Reading a nanobody's interface with RecX

The starting design is a 114-residue nanobody modelled against the helices and C-terminal loop of regulatory protein RecX from an Actinomycetes bacterium. Every structure and binding effect described here is computed, not measured.

Target: MDDELAESALATITPEDELVRARALVDRKLISLRCDDREQSARRLVAYLRRRGYGGSIAFTVVSEALDLHDVQMDG

Starting nanobody: QVQLVETGGGLVQPGGSLRLSCTASGFTDSNAFLTWYRQAPGKQRELVAVIGSDSDFSNYTDSVRGRFTISRDNTKNMVYLQMNSLKPEDTAVYYCNVFGSSSWGQGTQVTVSS

Numbering is sequential along each chain, not by an antibody scheme. The binder's Phe33 (CDR1), Phe57 (CDR2) and Phe99 (CDR3) gather around target Phe60, while its Asp29 and Asp56 form salt bridges with target Arg43 and Arg50, respectively. Each step mutates the current lead, initially this design. Mutated residues are the binder's, and the partners named for them are the target's.

Step 1. Val50 in CDR2 touches Phe60, while Ser101 in CDR3 meets Glu39 and makes a backbone hydrogen bond to Arg38. What follows from isoleucine in place of Val50 and arginine in place of Ser101?

Prediction: The pair scores below the starting design and is dropped. It cannot be placed reliably, so contacts offer no explanation.

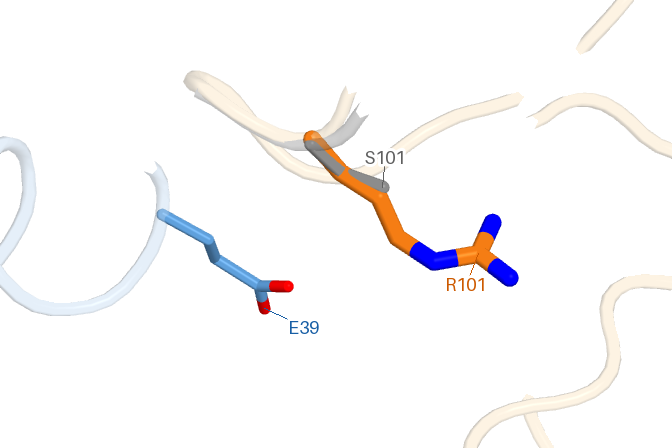
Arginine in place of Ser101 near Glu39, with the old side chain gray, the new one orange and target residues blue. These views use one predicted model apiece and draw its polar contacts as dashes; only those that persist from model to model count as bonds in the text.

Step 2. Phe57 lies against Gly56, Ser57 and Phe60. How does methionine in place of Phe57 fare, with proline in place of Ser101, the partner of Arg38 and Glu39?

Prediction: Predicted affinity decreases sharply, and the pose is uncertain. Losing an aromatic face or constraining the CDR3 backbone could be responsible.

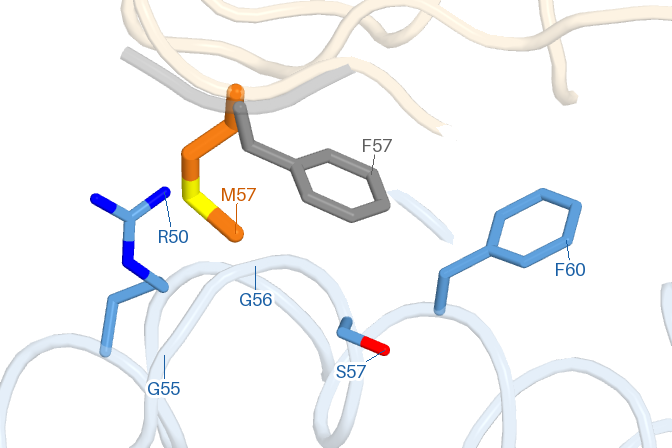
Methionine in place of Phe57, overlaid on the earlier pose near target Gly56, Ser57 and Phe60.

Step 3. Phe99 nestles among Ala42, Val46, Phe60, Val63, Ser64 and Leu69. What about tyrosine in place of Phe99, plus threonine in place of Ser101 beside Glu39?

Prediction: This is computed to be unfavorable, with no dependable pose. A hydroxyl may suit that mostly nonpolar pocket poorly, though threonine could also contribute.

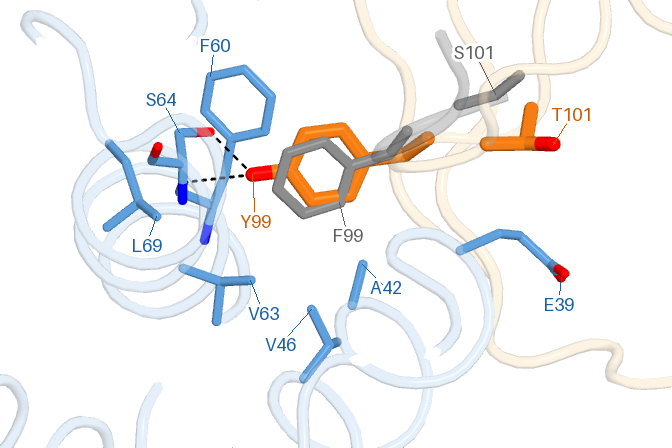
Tyrosine in place of Phe99 and threonine in place of Ser101, with target Glu39, Val46, Phe60 and Leu69.

Step 4. Ser58 in CDR2 has no lasting target contact. What does threonine in place of Ser58 do?

Prediction: Predicted affinity is essentially unchanged, and the lead stays. Threonine finds no steady partner either.

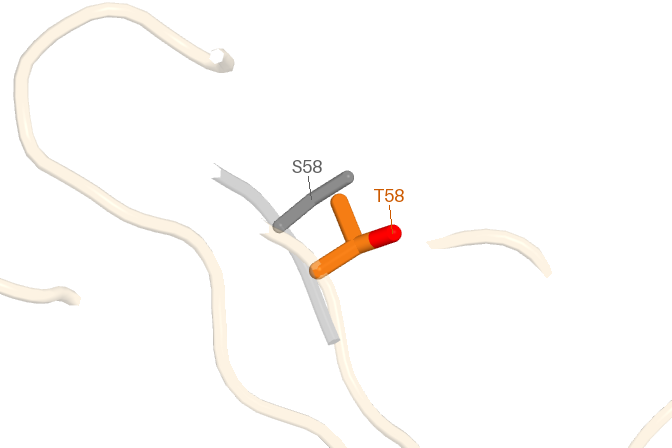
Threonine in place of Ser58, with no target residue close enough to show.

Step 5. Ser55 likewise lacks a steady partner. What happens with glycine in place of Ser55 and threonine in place of Ser58?

Prediction: The variant scores about level and is not kept. Neither new residue engages the target, and binder Phe57 loses touch with target Phe60 at little apparent cost.

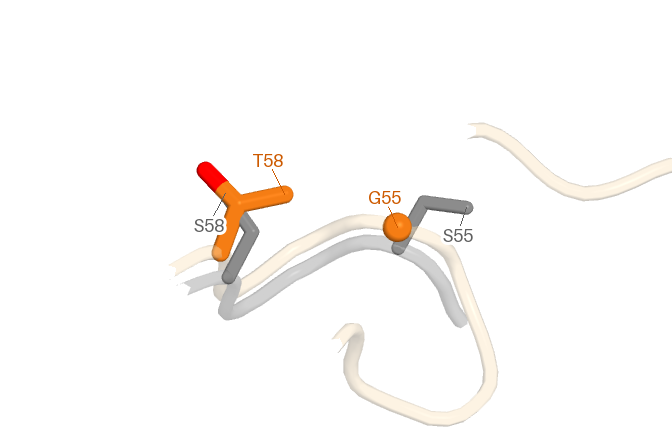
Glycine in place of Ser55 and threonine in place of Ser58, with no target residue near enough to draw.

Step 6. Phe57 covers Gly56, Ser57 and Phe60, and Phe99 fills the nonpolar pocket. What comes of leucine in place of Phe57 and proline in place of Phe99?

Prediction: The pair is predicted to impair binding severely. No trustworthy pose emerges, but removing both rings plausibly strips away much of the hydrophobic interface.

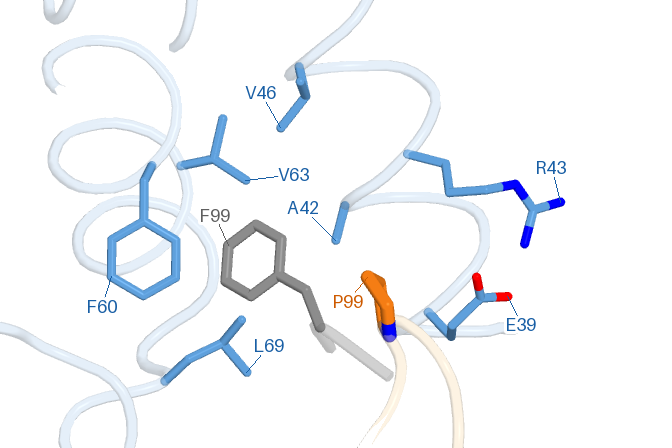
Proline in place of Phe99, overlaid on the earlier pose near target Ala42, Val46, Phe60 and Val63.

Step 7. Gly52 in CDR2 has no steady partner, while Phe57 rests on Gly56, Ser57 and Phe60. How do aspartate in place of Gly52 and tryptophan in place of Phe57 compare?

Prediction: Predicted affinity increases, making this the current lead. The pose shifts, Asp52 forms a salt bridge with Arg50, and Trp57 keeps the old ring's partners. Charge pairing, the broader ring or both may account for the gain.

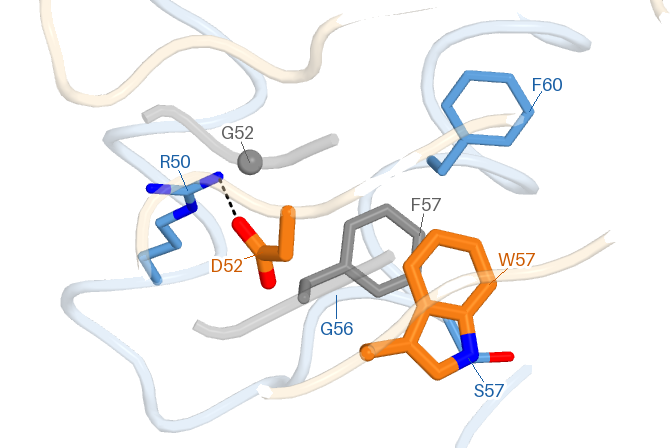
Aspartate in place of Gly52 and tryptophan in place of Phe57, with target Arg50, Gly56, Ser57 and Phe60.

Step 8. Ser102 in CDR3 only grazes Gln73 and Gly76. What is the effect of alanine in place of Ser102?

Prediction: The mutation is computed to be neutral and is not kept. The pose moves and alanine has no stable contact, suggesting that the hydroxyl contributes little.

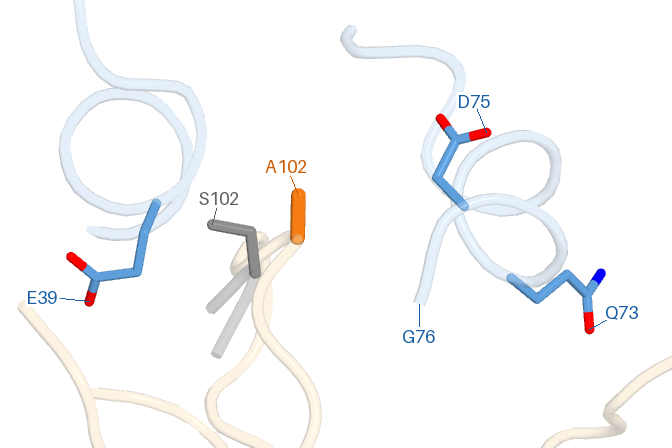
Alanine in place of Ser102, with target Glu39, Gln73, Asp75 and Gly76.

Step 9. Trp57 touches Gly56, Ser57 and Phe60, and Ser58 has no regular partner. What about tyrosine in place of Trp57 and threonine in place of Ser58?

Prediction: The pair scores about the same, so the lead stands. Tyr57 keeps Gly56 and Ser57 but misses Phe60, and Thr58 stays unengaged. A smaller aromatic ring seems sufficient here.

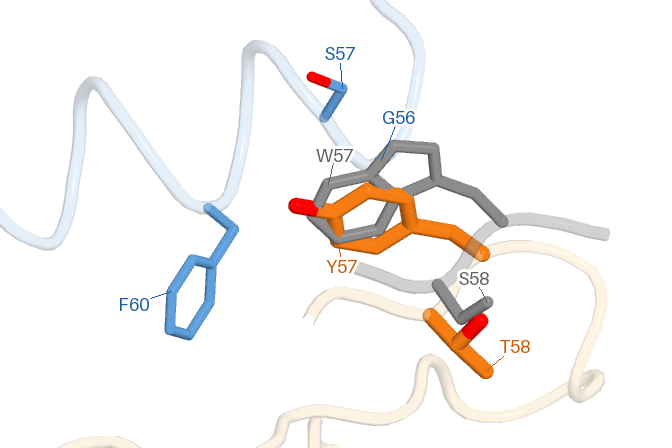
Tyrosine in place of Trp57 and threonine in place of Ser58, with target Gly56, Ser57 and Phe60.

Step 10. Phe33 contacts Val46, Gly56 and Phe60, and Phe99 occupies the neighboring pocket. What follows from serine in place of Phe33 and lysine in place of Phe99?

Prediction: These mutations are expected to reduce affinity greatly. The pose is unreliable, but a small polar residue and a charged one are probably poor covers for nonpolar surface.

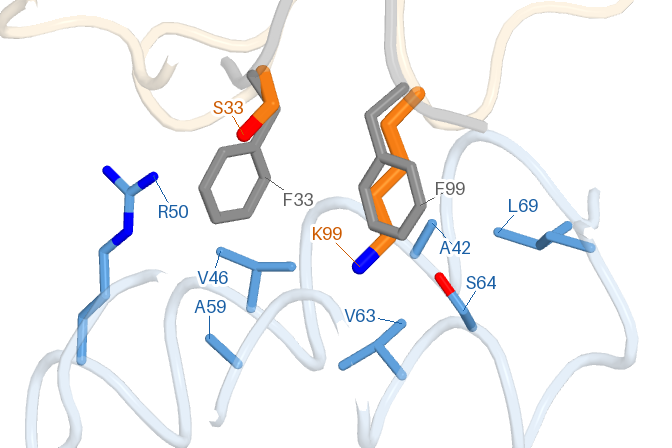
Serine in place of Phe33 and lysine in place of Phe99, overlaid on the earlier pose near target Val46, Ala59 and Val63.

Step 11. Val50 touches Phe60, while Gly100 in CDR3 brushes Arg38, Glu39, Ala42 and Leu69. How do methionine in place of Val50 and asparagine in place of Gly100 fare?

Prediction: The variant scores far below the current lead and has no settled pose. Either larger residue might crowd the interface.

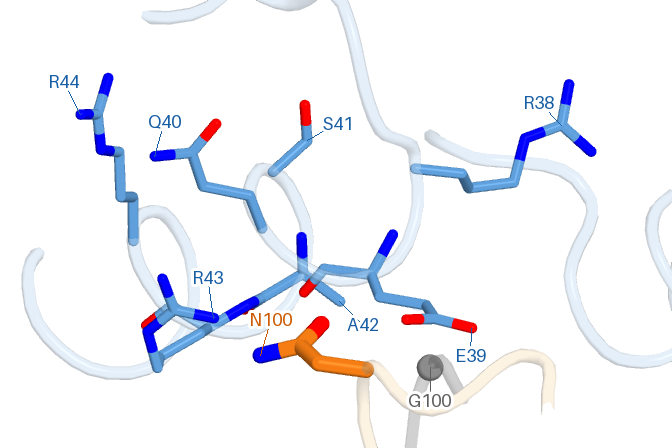
Asparagine in place of Gly100, overlaid on the earlier pose near target Arg38, Glu39 and Ala42.

Step 12. Ser102 still only skims Gln73 and Gly76. What does glutamate in place of Ser102 do?

Prediction: It is predicted to improve binding and joins the current lead. Glu102 lies against Arg38, and as the pose shifts, the binder's framework gains contacts: Tyr37 with target Asp71, and Leu47 with target Val72 and Met74. Unlike alanine, glutamate offers reach and a charge complementary to arginine, which may explain the gain, although no salt bridge is seen.

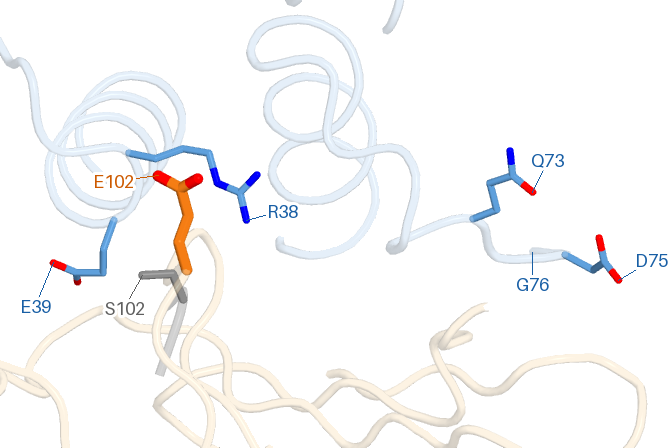
Glutamate in place of Ser102, with target Arg38, Glu39, Gln73 and Asp75.

Step 13. Ser53 in CDR2 hydrogen-bonds to Arg50, and Gly100 bonds through its backbone to Arg38 and Glu39. What comes of isoleucine in place of Ser53 and threonine in place of Gly100?

Prediction: Predicted affinity decreases, and the lead is unchanged. Ile53 has no steady partner, Thr100 touches Ala42 instead, and binder Phe99 loses target Val46. The missing hydrogen bonds may outweigh gains such as a salt bridge from binder Glu102 to target Arg38.

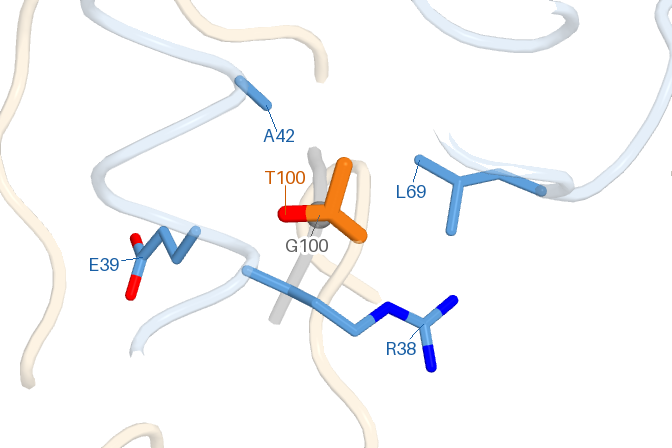
Threonine in place of Gly100, with target Arg38, Glu39, Ala42 and Leu69.

Step 14. In CDR1, Asp29 now lacks a steady partner, and Asn31 makes a backbone hydrogen bond to Arg50. What about phenylalanine in place of Asp29 and aspartate in place of Asn31?

Prediction: The pair is expected to enhance affinity and is carried forward. Phe29 has no lasting contact, while Asp31 rests against Arg43. Binder Asp54 gains a salt bridge to target Arg50, and binder Phe33 reaches that arginine too, though Gly100 loses its bond to Glu39. A better fit to the arginines is plausible, but neither mutation can be credited alone.

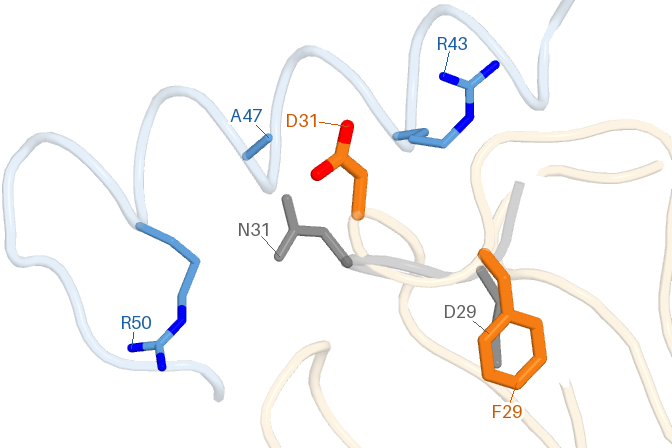
Phenylalanine in place of Asp29 and aspartate in place of Asn31, with target Arg43, Ala47 and Arg50.

Step 15. Phe33 now spans Val46, Arg50, Gly56, Ala59 and Phe60, while Ser53 only grazes Arg50. What happens with glutamine in place of Phe33 and aspartate in place of Ser53?

Prediction: The combination is computed to be strongly unfavorable. Asp53 forms a salt bridge with Arg50, and Gln33 hydrogen-bonds to the Gly56 backbone but loses Arg50 and Ala59. The new polar bonds apparently cannot make up for the ring.

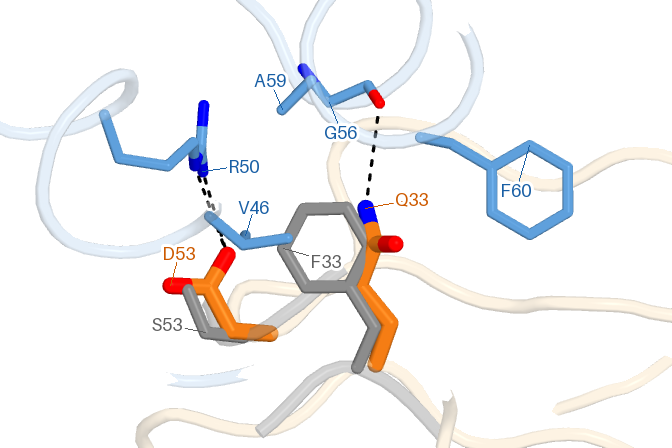
Glutamine in place of Phe33 and aspartate in place of Ser53, with target Val46, Arg50, Gly56 and Phe60.

Step 16. With Phe33 covering that same patch, what does leucine in place of Phe33 do alone?

Prediction: It scores below the current lead. Leu33 retains only Val46 and Phe60, suggesting that the ring's breadth matters as well as its hydrophobicity.

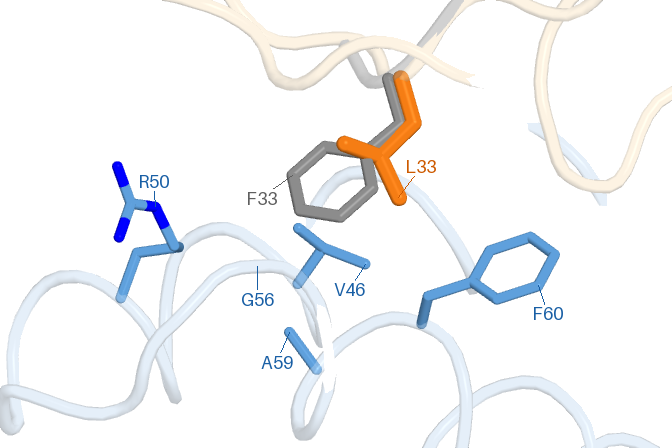
Leucine in place of Phe33, with target Val46, Arg50, Gly56, Ala59 and Phe60.

Step 17. Phe99's pocket now includes Val72, and Gly100's backbone bonds to Arg38. How do leucine in place of Phe99 and arginine in place of Gly100 fare?

Prediction: Predicted affinity decreases steeply, and the placement is doubtful. Leucine may underfill the pocket, and arginine may crowd the loop or repel Arg38.

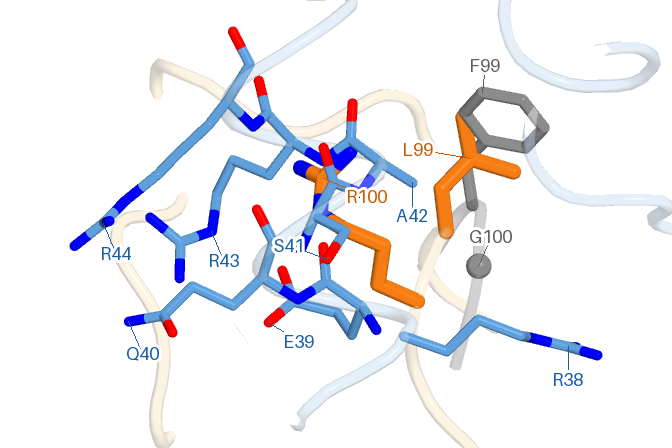
Leucine in place of Phe99 and arginine in place of Gly100, overlaid on the earlier pose near target Arg38, Glu39 and Arg43.

Step 18. Phe33 covers its patch from Val46 to Phe60, and Gly100 bonds to Arg38. What follows from tyrosine in place of Phe33 and leucine in place of Gly100?

Prediction: The pair is predicted to impair binding greatly. Tyr33 hydrogen-bonds to the Gly56 backbone but loses Arg50 and Ala59. Leu100 trades its Arg38 bond for contact with Ala42, Leu67 and Leu69, and binder Asp56 loses its salt bridge to target Arg50. Added bulk at either site may disturb the fit.

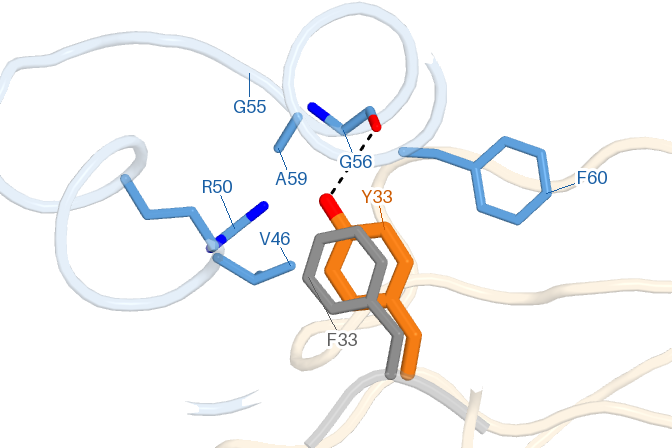
Tyrosine in place of Phe33, with target Val46, Arg50, Gly56, Ala59 and Phe60.

The best design is the lead from step 14, carrying Phe29, Asp31, Asp52, Trp57 and Glu102. It scores far above the start, with a confidently modelled interface.

Final nanobody: QVQLVETGGGLVQPGGSLRLSCTASGFTFSDAFLTWYRQAPGKQRELVAVIDSDSDWSNYTDSVRGRFTISRDNTKNMVYLQMNSLKPEDTAVYYCNVFGSESWGQGTQVTVSS

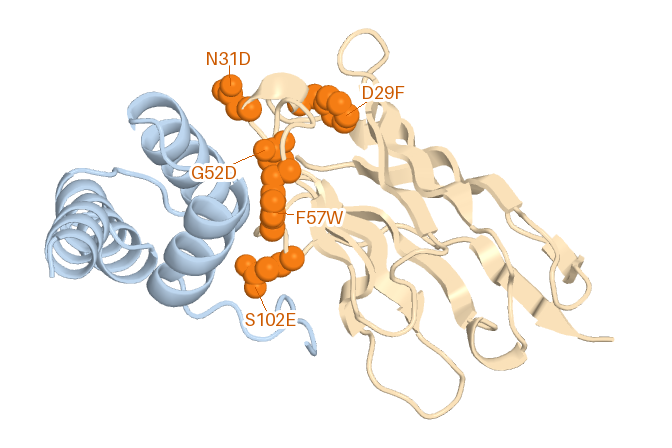
The final complex, target pale blue and binder pale orange, with side chains that differ from the start as orange spheres.

The predictions favor a nonpolar, aromatic center: binder Phe33 across target Val46 and Phe60, Phe99 in the adjoining pocket, and tryptophan or tyrosine at binder position 57. Binder Leu47 and Val50 also cover target Phe60. Around this center they favor acidic binder residues facing target arginines, with Asp52, Asp54 and Asp56 at Arg50, Asp31 at Arg43 and Glu102 at Arg38.

They disfavor smaller or polar replacements for binder Phe33, even when new polar bonds form. Every variant altering binder Val50, Phe99, Gly100 or Ser101 also scores lower, so these are best left alone, although each was changed only alongside another mutation.